A nanobody against an invasion associated locus B family protein

The target was an invasion associated locus B family protein from Candidatus Thiosymbion oneisti, or possibly one domain of it. Its site was a surface of beta strands and adjoining loops, where nonpolar side chains lay among charged ones. The binder was a 115-residue nanobody, numbered sequentially along its chain. All structures and outcomes here were computed, and none was tested experimentally.

Target sequence: MMTRKFVSMALLLSLTWPLAGAGEEMAQPQPADAEAKPQPANAEAQPQSADTEAQPQPPKVEAHGDWALQCPEGAPCFLIQRVFLKENKEEPLISVVLQFSGKPSRLLIAIRTPLEVMLMPGIEFGVDEVKSNTHPFHHCRSEGCLAIFPISKKLRKNLKLGKQANIGYGLTNGKKYSIPVSLTGITAGLQALEDAAKGAKNSK

Starting nanobody: QVQLVESGGGLVQAGGSLRLSCAASGFTDPPIFIAWYRQAPGKEREWVAAIQLFFDTTKYADSVKGRFTISRDNAKNTVYLQMNSLKPEDTAVYYCYVLSSGDYWGQGTQVTVSA

Backbone model:
């Protein structure tokens, strides 16, 4: 069996990318410091799921380029990317989650930043060279601050056609960050996310 | 190092209440999803209740809906399962589950509901 094709710096568990197909560039537009790399999600189920006591299986991780689809029992599926600094491969600098949620169901994005960010300026979000929009932070918890907003039809199109999203926020020490987030695989990831959301509605 | 410690189990009469707690520590990749599962003797482990942390959504298994409530206390890094109107069918070992970059299970706490 061919190994996975996903070549990413610090990508998942020594995996090689088995997708030998499309010549898709596995470019890693990383955070503004060149040392941050996408780290692979752990794609393998935990070994304890093989117990004789028929434990529930861990949620499968379905890779789509630099994005991962996960579908835990008891929640809608979500599409996630984590962006790390080079010197810290265990703690993401930011996490980006896409999910269909709400009534009516809409495509939402949630971005989690570290604490100690300037809240009033909000978070900037844009694709490639398209002008960014600013969104308010929703709330902070001990693990970070969240900005949550819907993905418009125009923004969804830009995500599918673009190479890189840019996430901007300021720190309380006056420093500003512009964090690149790869859009590699997002078109297939969003399709899989949408299909999973439709399947959940139909099977209920 | 990640640790999940459940507490609050015990013996209770049918119709009674218990509050389970899960103390979580050692996460460098903050949690995405927190759930309670249970396993009765001779049965498969089944999910009971869950909270998704990015969108603050909760869901419950049909068998516990309206009786159980999952919640989180950020100040204490603790997740709770409030169990009301308990039935003998709720007798099980209850496990805390956390999903972040990996998945993690607590050791379990016994809940026994007598008739």
């Amino acid at each position: 069996m061919m190994t996975r094709k996903f070549v990413s710096m610090a990508l998942l568990l020594s995996l090689t990318w088995p997708l030998a197909g499309a010549g898709e560039e596995m470019a890693q537009p990383q955070p503004a410091d060149a040392e941050a790399k996408p780290q692979p999600a752990n794609a393998e189920a935990q070994p304890q799921s093989a117990d004789t006591e028929a434990q529930p299986q861990p949620p499968k991780v379905e890779a789509h380029g630099d994005w991962a689809l996960q579908c835990p029992e008891g929640a809608p599926c979500f599409l996630i990317q984590r962006v790390f600094l080079k010197e810290n491969k265990e703690e993401p600098l930011i996490s980006v989650v896409l999910q269909f949620s709400g009534k009516p169901s809409r495509l939402l994005i949630a971005i989690r930043t570290p604490l100690e960010v300037m809240l009033m300026p909000g978070i900037e979000f844009g694709v490639d060279e398209v002008k960014s929009n600013t969104h308010p932070f929703h709330h902070c918890r001990s693990e970070g601050c969240l900005a949550i907003f819907p993905i418009s039809k125009k923004l969804r199109k830009n995500l599918k056609l673009g190479k890189q999203a840019n996430i901007g926020y300021g720190l309380t020490n006056g420093k500003k960050y512009s964090i690149p987030v790869s859009l590699t695989g997002i078109t297939a990831g969003l399709q899989a996310l949408e299909d999973a959301a439709k399947g959940a509605k139909n099977s209920k | 190092q990640v640790q999940l410690v459940e507490s609050g189990g015990g013996l209770v009469q049918a119709g009674g209440s218990l509050r389970l707690s899960c103390a979580a520590s050692g996460f460098t990749d903050p949690p995405i999803f927190i759930a309670w599962y249970r396993q009765a003797p001779g049965k498969e482990r089944e999910w009971v209740a869950a909270i998704q942390l990015f969108f603050d959504t909760t869901k419950y298994a049909d068998s516990v809906k309206g009786r159980f409530t999952i919640s989180r206390d950020n100040a204490k890094n603790t997740v709770y399962l409030q169990m009301n109107s308990l039935k003998p069918e709720d007798t099980a070992v209850y496990y805390c589950y956390v999903l972040s970059s990996g998945d993690y299970w607590g050791q379990g706490t016994q809940v026994t509901v007598s008739a």

Each candidate carried one swap in the running best, initially the starting nanobody, and was compared with it.

The first candidate changed Phe54 to Val in the binder's CDR2 loop and was predicted to destabilize the complex greatly. Phenylalanine had lain against the target's Ser95, Val97, Ala110, Arg112 and Leu146. Valine reached only Val97 and Ala110, and the nanobody shifted, suggesting that this side chain was too small to cover the patch.

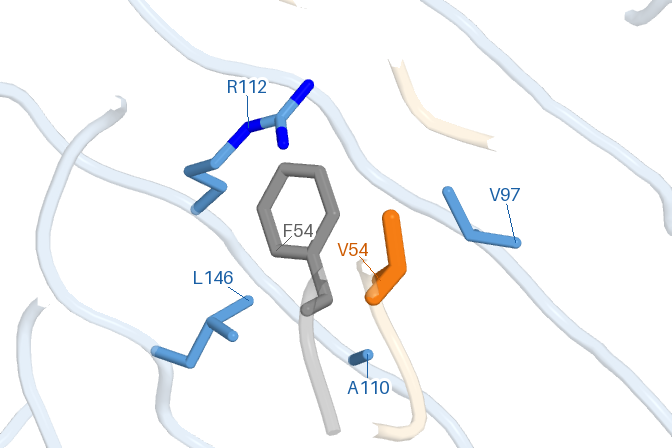
Phe54 to Val near target Val97, Ala110, Arg112 and Leu146, with the old binder laid onto the new pose, the old side chain gray, the new orange and target residues blue. Each close-up shows one of several predicted models, with close polar atoms joined by dashes; a bond that most other predictions lack is treated as absent in the text.

Swapping Pro30 to Tyr in CDR1 was also predicted to destabilize the complex severely. Proline had rested against the target's Arg112 and Glu143, its backbone hydrogen-bonded to Arg112. The variant could not be placed reliably, so the cause was uncertain, but proline's compact, rigid ring may have held the loop in shape.

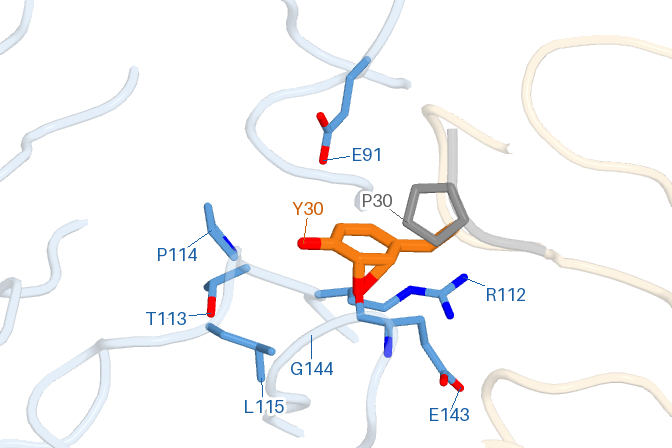
Pro30 to Tyr, with target residues including Arg112 and Glu143.

With Phe54 to Arg, the prediction was a much less stable complex. No dependable binding arrangement emerged. Arginine would presumably have brought a positive charge onto the largely nonpolar patch that phenylalanine covered, next to the target's own Arg112.

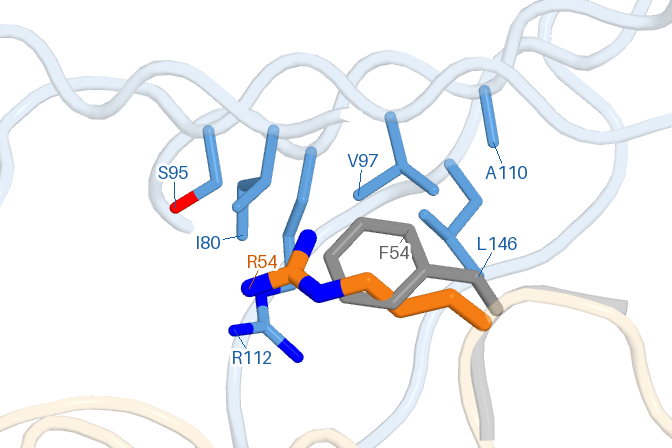
Phe54 to Arg, laid onto the earlier design's pose, near target Val97, Ala110, Arg112 and Leu146.

Changing Leu99 to Ile in CDR3 left predicted stability about the same, and leucine was retained. It had touched the target's Pro59, Pro72 and Phe78, whereas isoleucine, in a shifted pose, kept only Pro72. A nonpolar side chain of equal size apparently served without reproducing every contact.

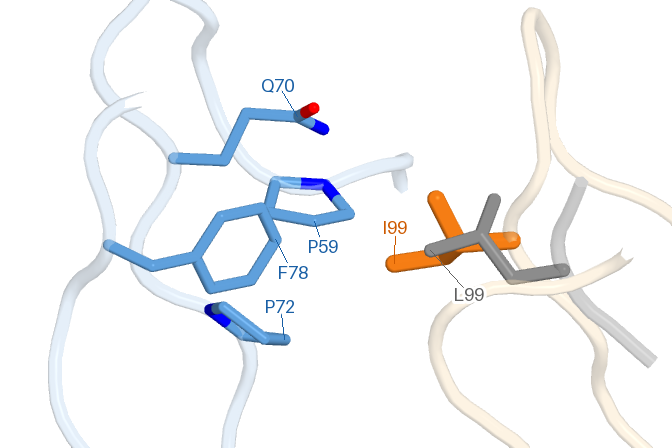
Leu99 to Ile beside target Pro59, Gln70, Pro72 and Phe78.

The swap of Asp56 to Phe in CDR2 was predicted to destabilize the complex. Aspartate had formed a salt bridge with the target's Arg141. The ring instead settled against His138, His139, Leu146 and Ile148 as the nanobody moved, but this broader contact seemingly failed to make up for the lost charge pair.

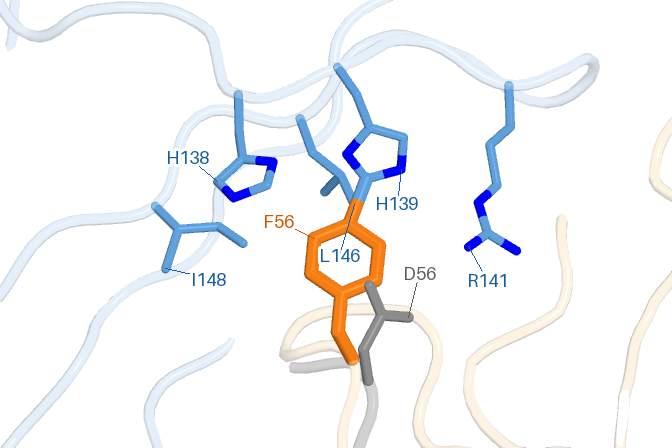
Asp56 to Phe among target His138, His139, Arg141, Leu146 and Ile148.

Replacing Gly102 with Ile in CDR3 lowered the predicted stability of the complex. Neither residue touched the target consistently, and contacts elsewhere were only gained, so the interface offered no explanation. Glycine may have allowed a backbone shape that a branched residue resisted.

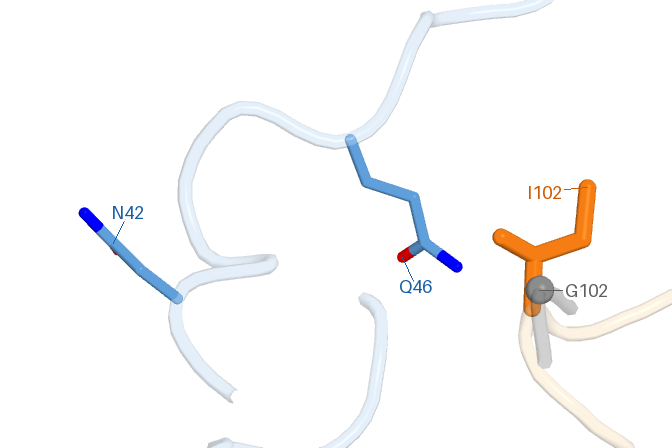
Gly102 to Ile, shown with target Asn42 and Gln46.

Phe55 to Tyr, in CDR2, was predicted to destabilize the complex sharply. Phenylalanine had nestled among the target's Val97, Gln99, Leu108, Ile109, Ala110 and Ile148, while the variant found no convincing placement. Tyrosine adds only a hydroxyl, which may have lacked room or a hydrogen-bonding partner in these mostly nonpolar surroundings.

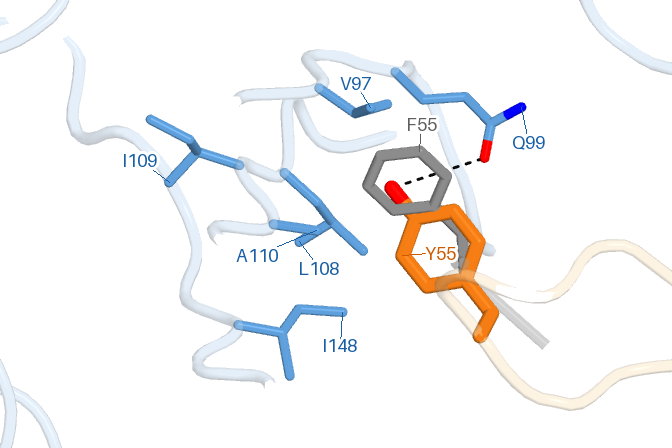
Phe55 to Tyr amid target Val97, Gln99, Leu108, Ala110 and Ile148.

A large predicted destabilization followed the swap of Phe54 to Ile. Isoleucine kept the target's Val97, Ala110, Arg112 and Leu146 and missed only Ser95, but the pose moved and the binder's Asp29 no longer packed against target Arg82. Together with the valine and arginine results, this suggested that the patch needed a broad, flat ring and that nonpolar character alone was insufficient.

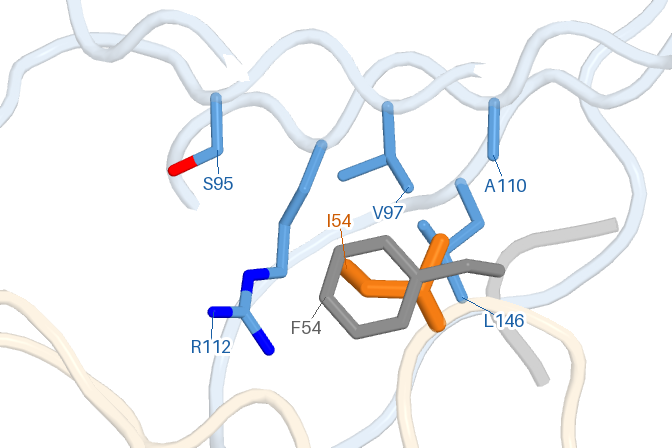
Phe54 to Ile near target Ser95, Val97, Ala110, Arg112 and Leu146.

Exchanging Asp103 for Asn in CDR3 was predicted to stabilize the complex, and this candidate became the running best. Both side chains rested on the target's Pro58, so although the pose shifted, no new contact accounted for the gain. A neutral amide may have been easier than a charged carboxylate to shield from water against a proline ring.

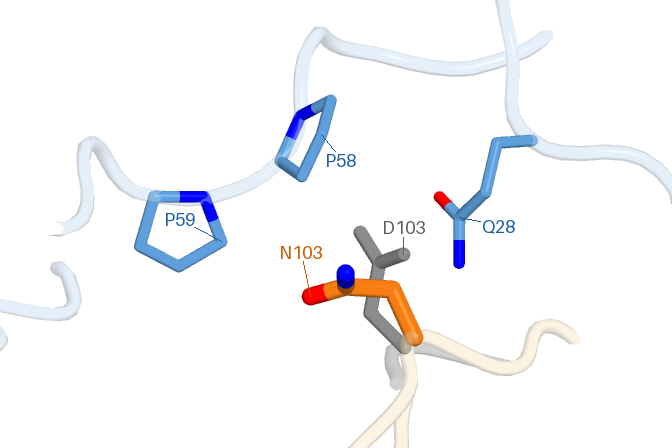
Asp103 to Asn near target Pro58 and Pro59, with the old binder laid onto the new pose.

On this Asn103 background, Phe55 to Leu was predicted to destabilize the complex. Leucine held on to the target's Gln99 and Leu108 but lost Val97, Ile109, Ala110 and Ile148, and the nanobody shifted. It probably underfilled a space that phenylalanine fitted closely.

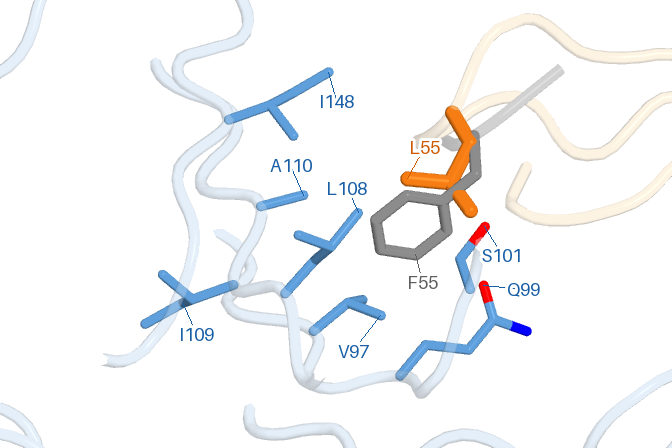
Phe55 to Leu amid target Val97, Gln99, Leu108, Ala110 and Ile148.

For Leu99 to Tyr, the complex was predicted to be far less stable. In the running best, leucine only grazed the target's Gln70, Pro72 and Phe78. Tyrosine leaned on Gln70 and hydrogen-bonded to it, while the binder's Phe33 lost touch with target Gly74. The ring may have been too bulky here, whatever the new bond contributed.

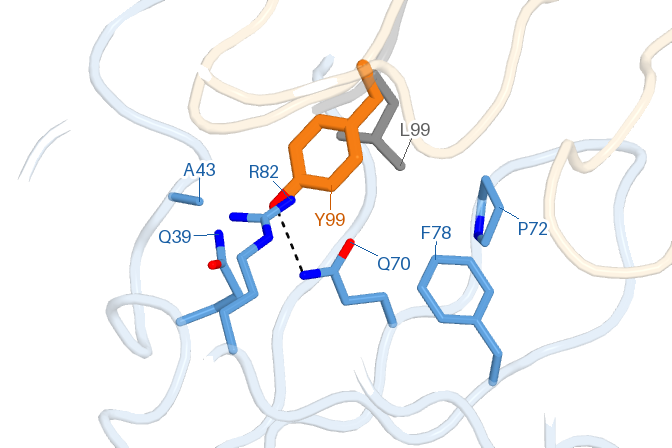
Leu99 to Tyr near target Gln70, Pro72, Phe78 and Arg82.

Reversing a charge with Asp56 to Arg was predicted to destabilize the complex. The salt bridge to the target's Arg141 disappeared, and the new side chain merely brushed His139. As with phenylalanine at this position, losing the acid was the likely cost.

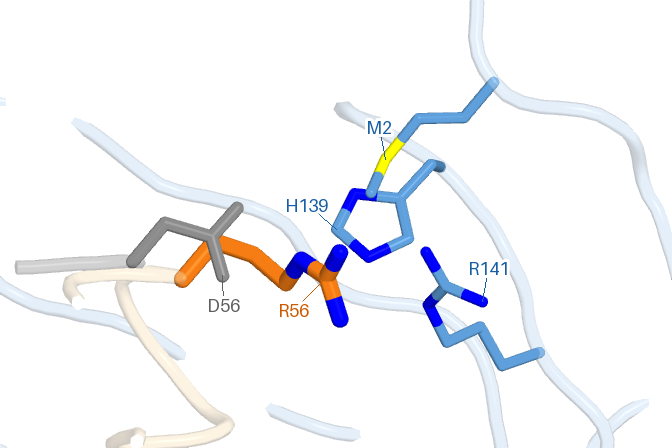
Asp56 to Arg beside target His139 and Arg141.

Phe33 to His, in CDR1, was predicted to stabilize the complex and joined Asn103 in the running best. Phenylalanine had covered the target's Pro72, Gly74 and Ala75, whereas histidine touched only Pro72. Meanwhile the binder's Tyr37 gained a hydrogen bond to target Glu73, and its Leu99 met Pro59. The smaller, more polar ring may have suited this acid-bearing loop better. The Tyr37 bond was not clearly the cause, since bonds to the Glu73 backbone had also appeared in destabilized candidates.

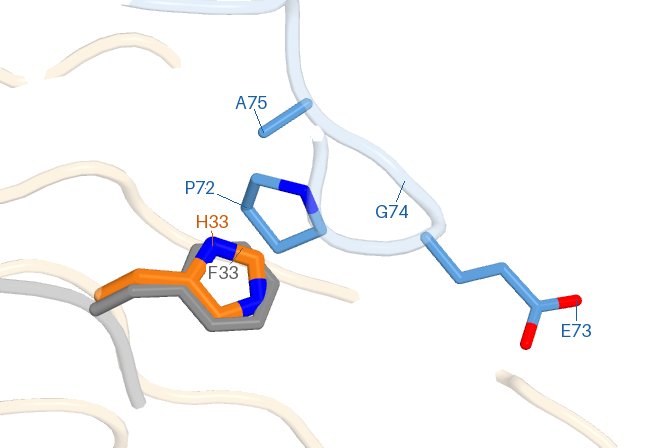
Phe33 to His beside target Pro72, Glu73, Gly74 and Ala75.

Lengthening Asp56 to Glu made no appreciable difference to predicted stability, so aspartate stayed. Glutamate preserved the salt bridge with the target's Arg141 and added a hydrogen bond to His139, while the binder's Arg72 stopped packing against Arg141. Across the swaps at this position, negative charge seemed to matter more than length.

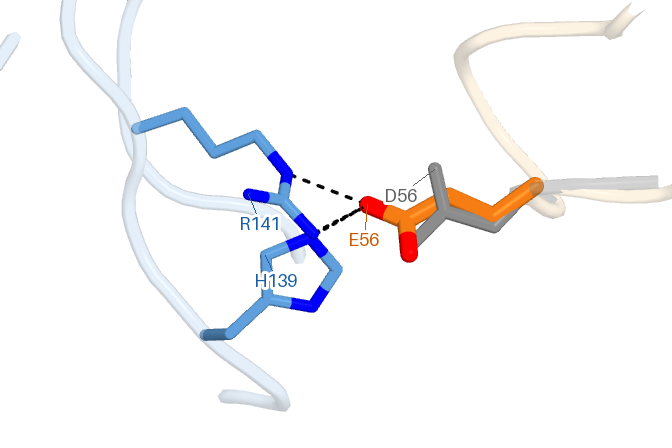
Asp56 to Glu beside target His139 and Arg141.

Shortening Leu99 to Val was predicted to destabilize the complex. Leucine had been in contact with the target's Pro59, Pro72 and Phe78, but valine made only a glancing contact with Gln70. Since isoleucine had been tolerated and tyrosine had not, the position appeared to suit a medium-sized aliphatic side chain.

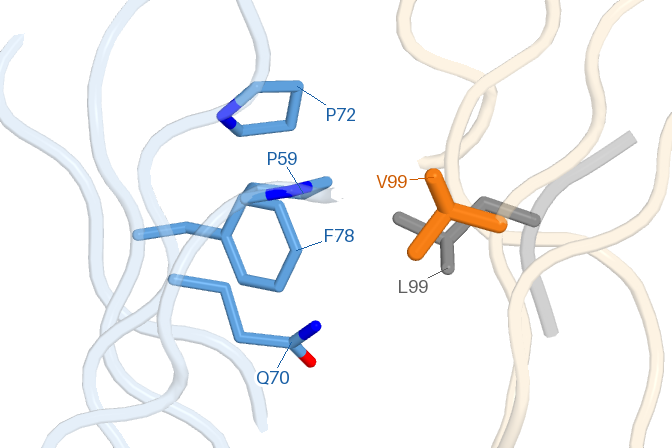
Leu99 to Val beside target Pro59, Gln70, Pro72 and Phe78.

The best design overall combined Asp103 to Asn with Phe33 to His. It was predicted to form a far more stable complex than the starting nanobody, with a confidently modelled interface.

Final nanobody: QVQLVESGGGLVQAGGSLRLSCAASGFTDPPIHIAWYRQAPGKEREWVAAIQLFFDTTKYADSVKGRFTISRDNAKNTVYLQMNSLKPEDTAVYYCYVLSSGNYWGQGTQVTVSA

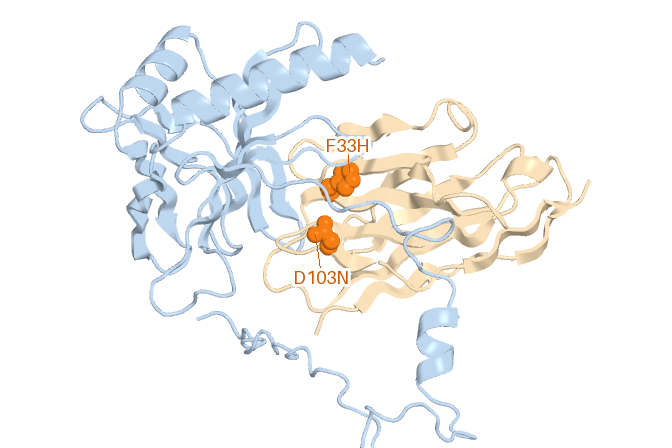
The whole final complex, with the target pale blue, the binder pale orange and the side chains that differ from the start as orange spheres.

For this target, the predictions favored phenylalanine at binder positions 54 and 55, covering the strand surface around target Val97, Ala110, Leu146 and Ile148. They favored an acid at 56 facing target Arg141, leucine or isoleucine at 99 near target Pro72, and keeping the binder's Pro30 and Gly102. The computed gains came from histidine at 33, against target Pro72, and neutral asparagine at 103, against target Pro58. The changes to avoid, on the same predictions, were aliphatic replacements for either phenylalanine, a positive charge at 54, a hydroxyl at 55, loss of the acid at 56, bulky residues at 30 or 102, and a larger or smaller side chain at 99. Additional contacts did not by themselves make the modelled complex more stable.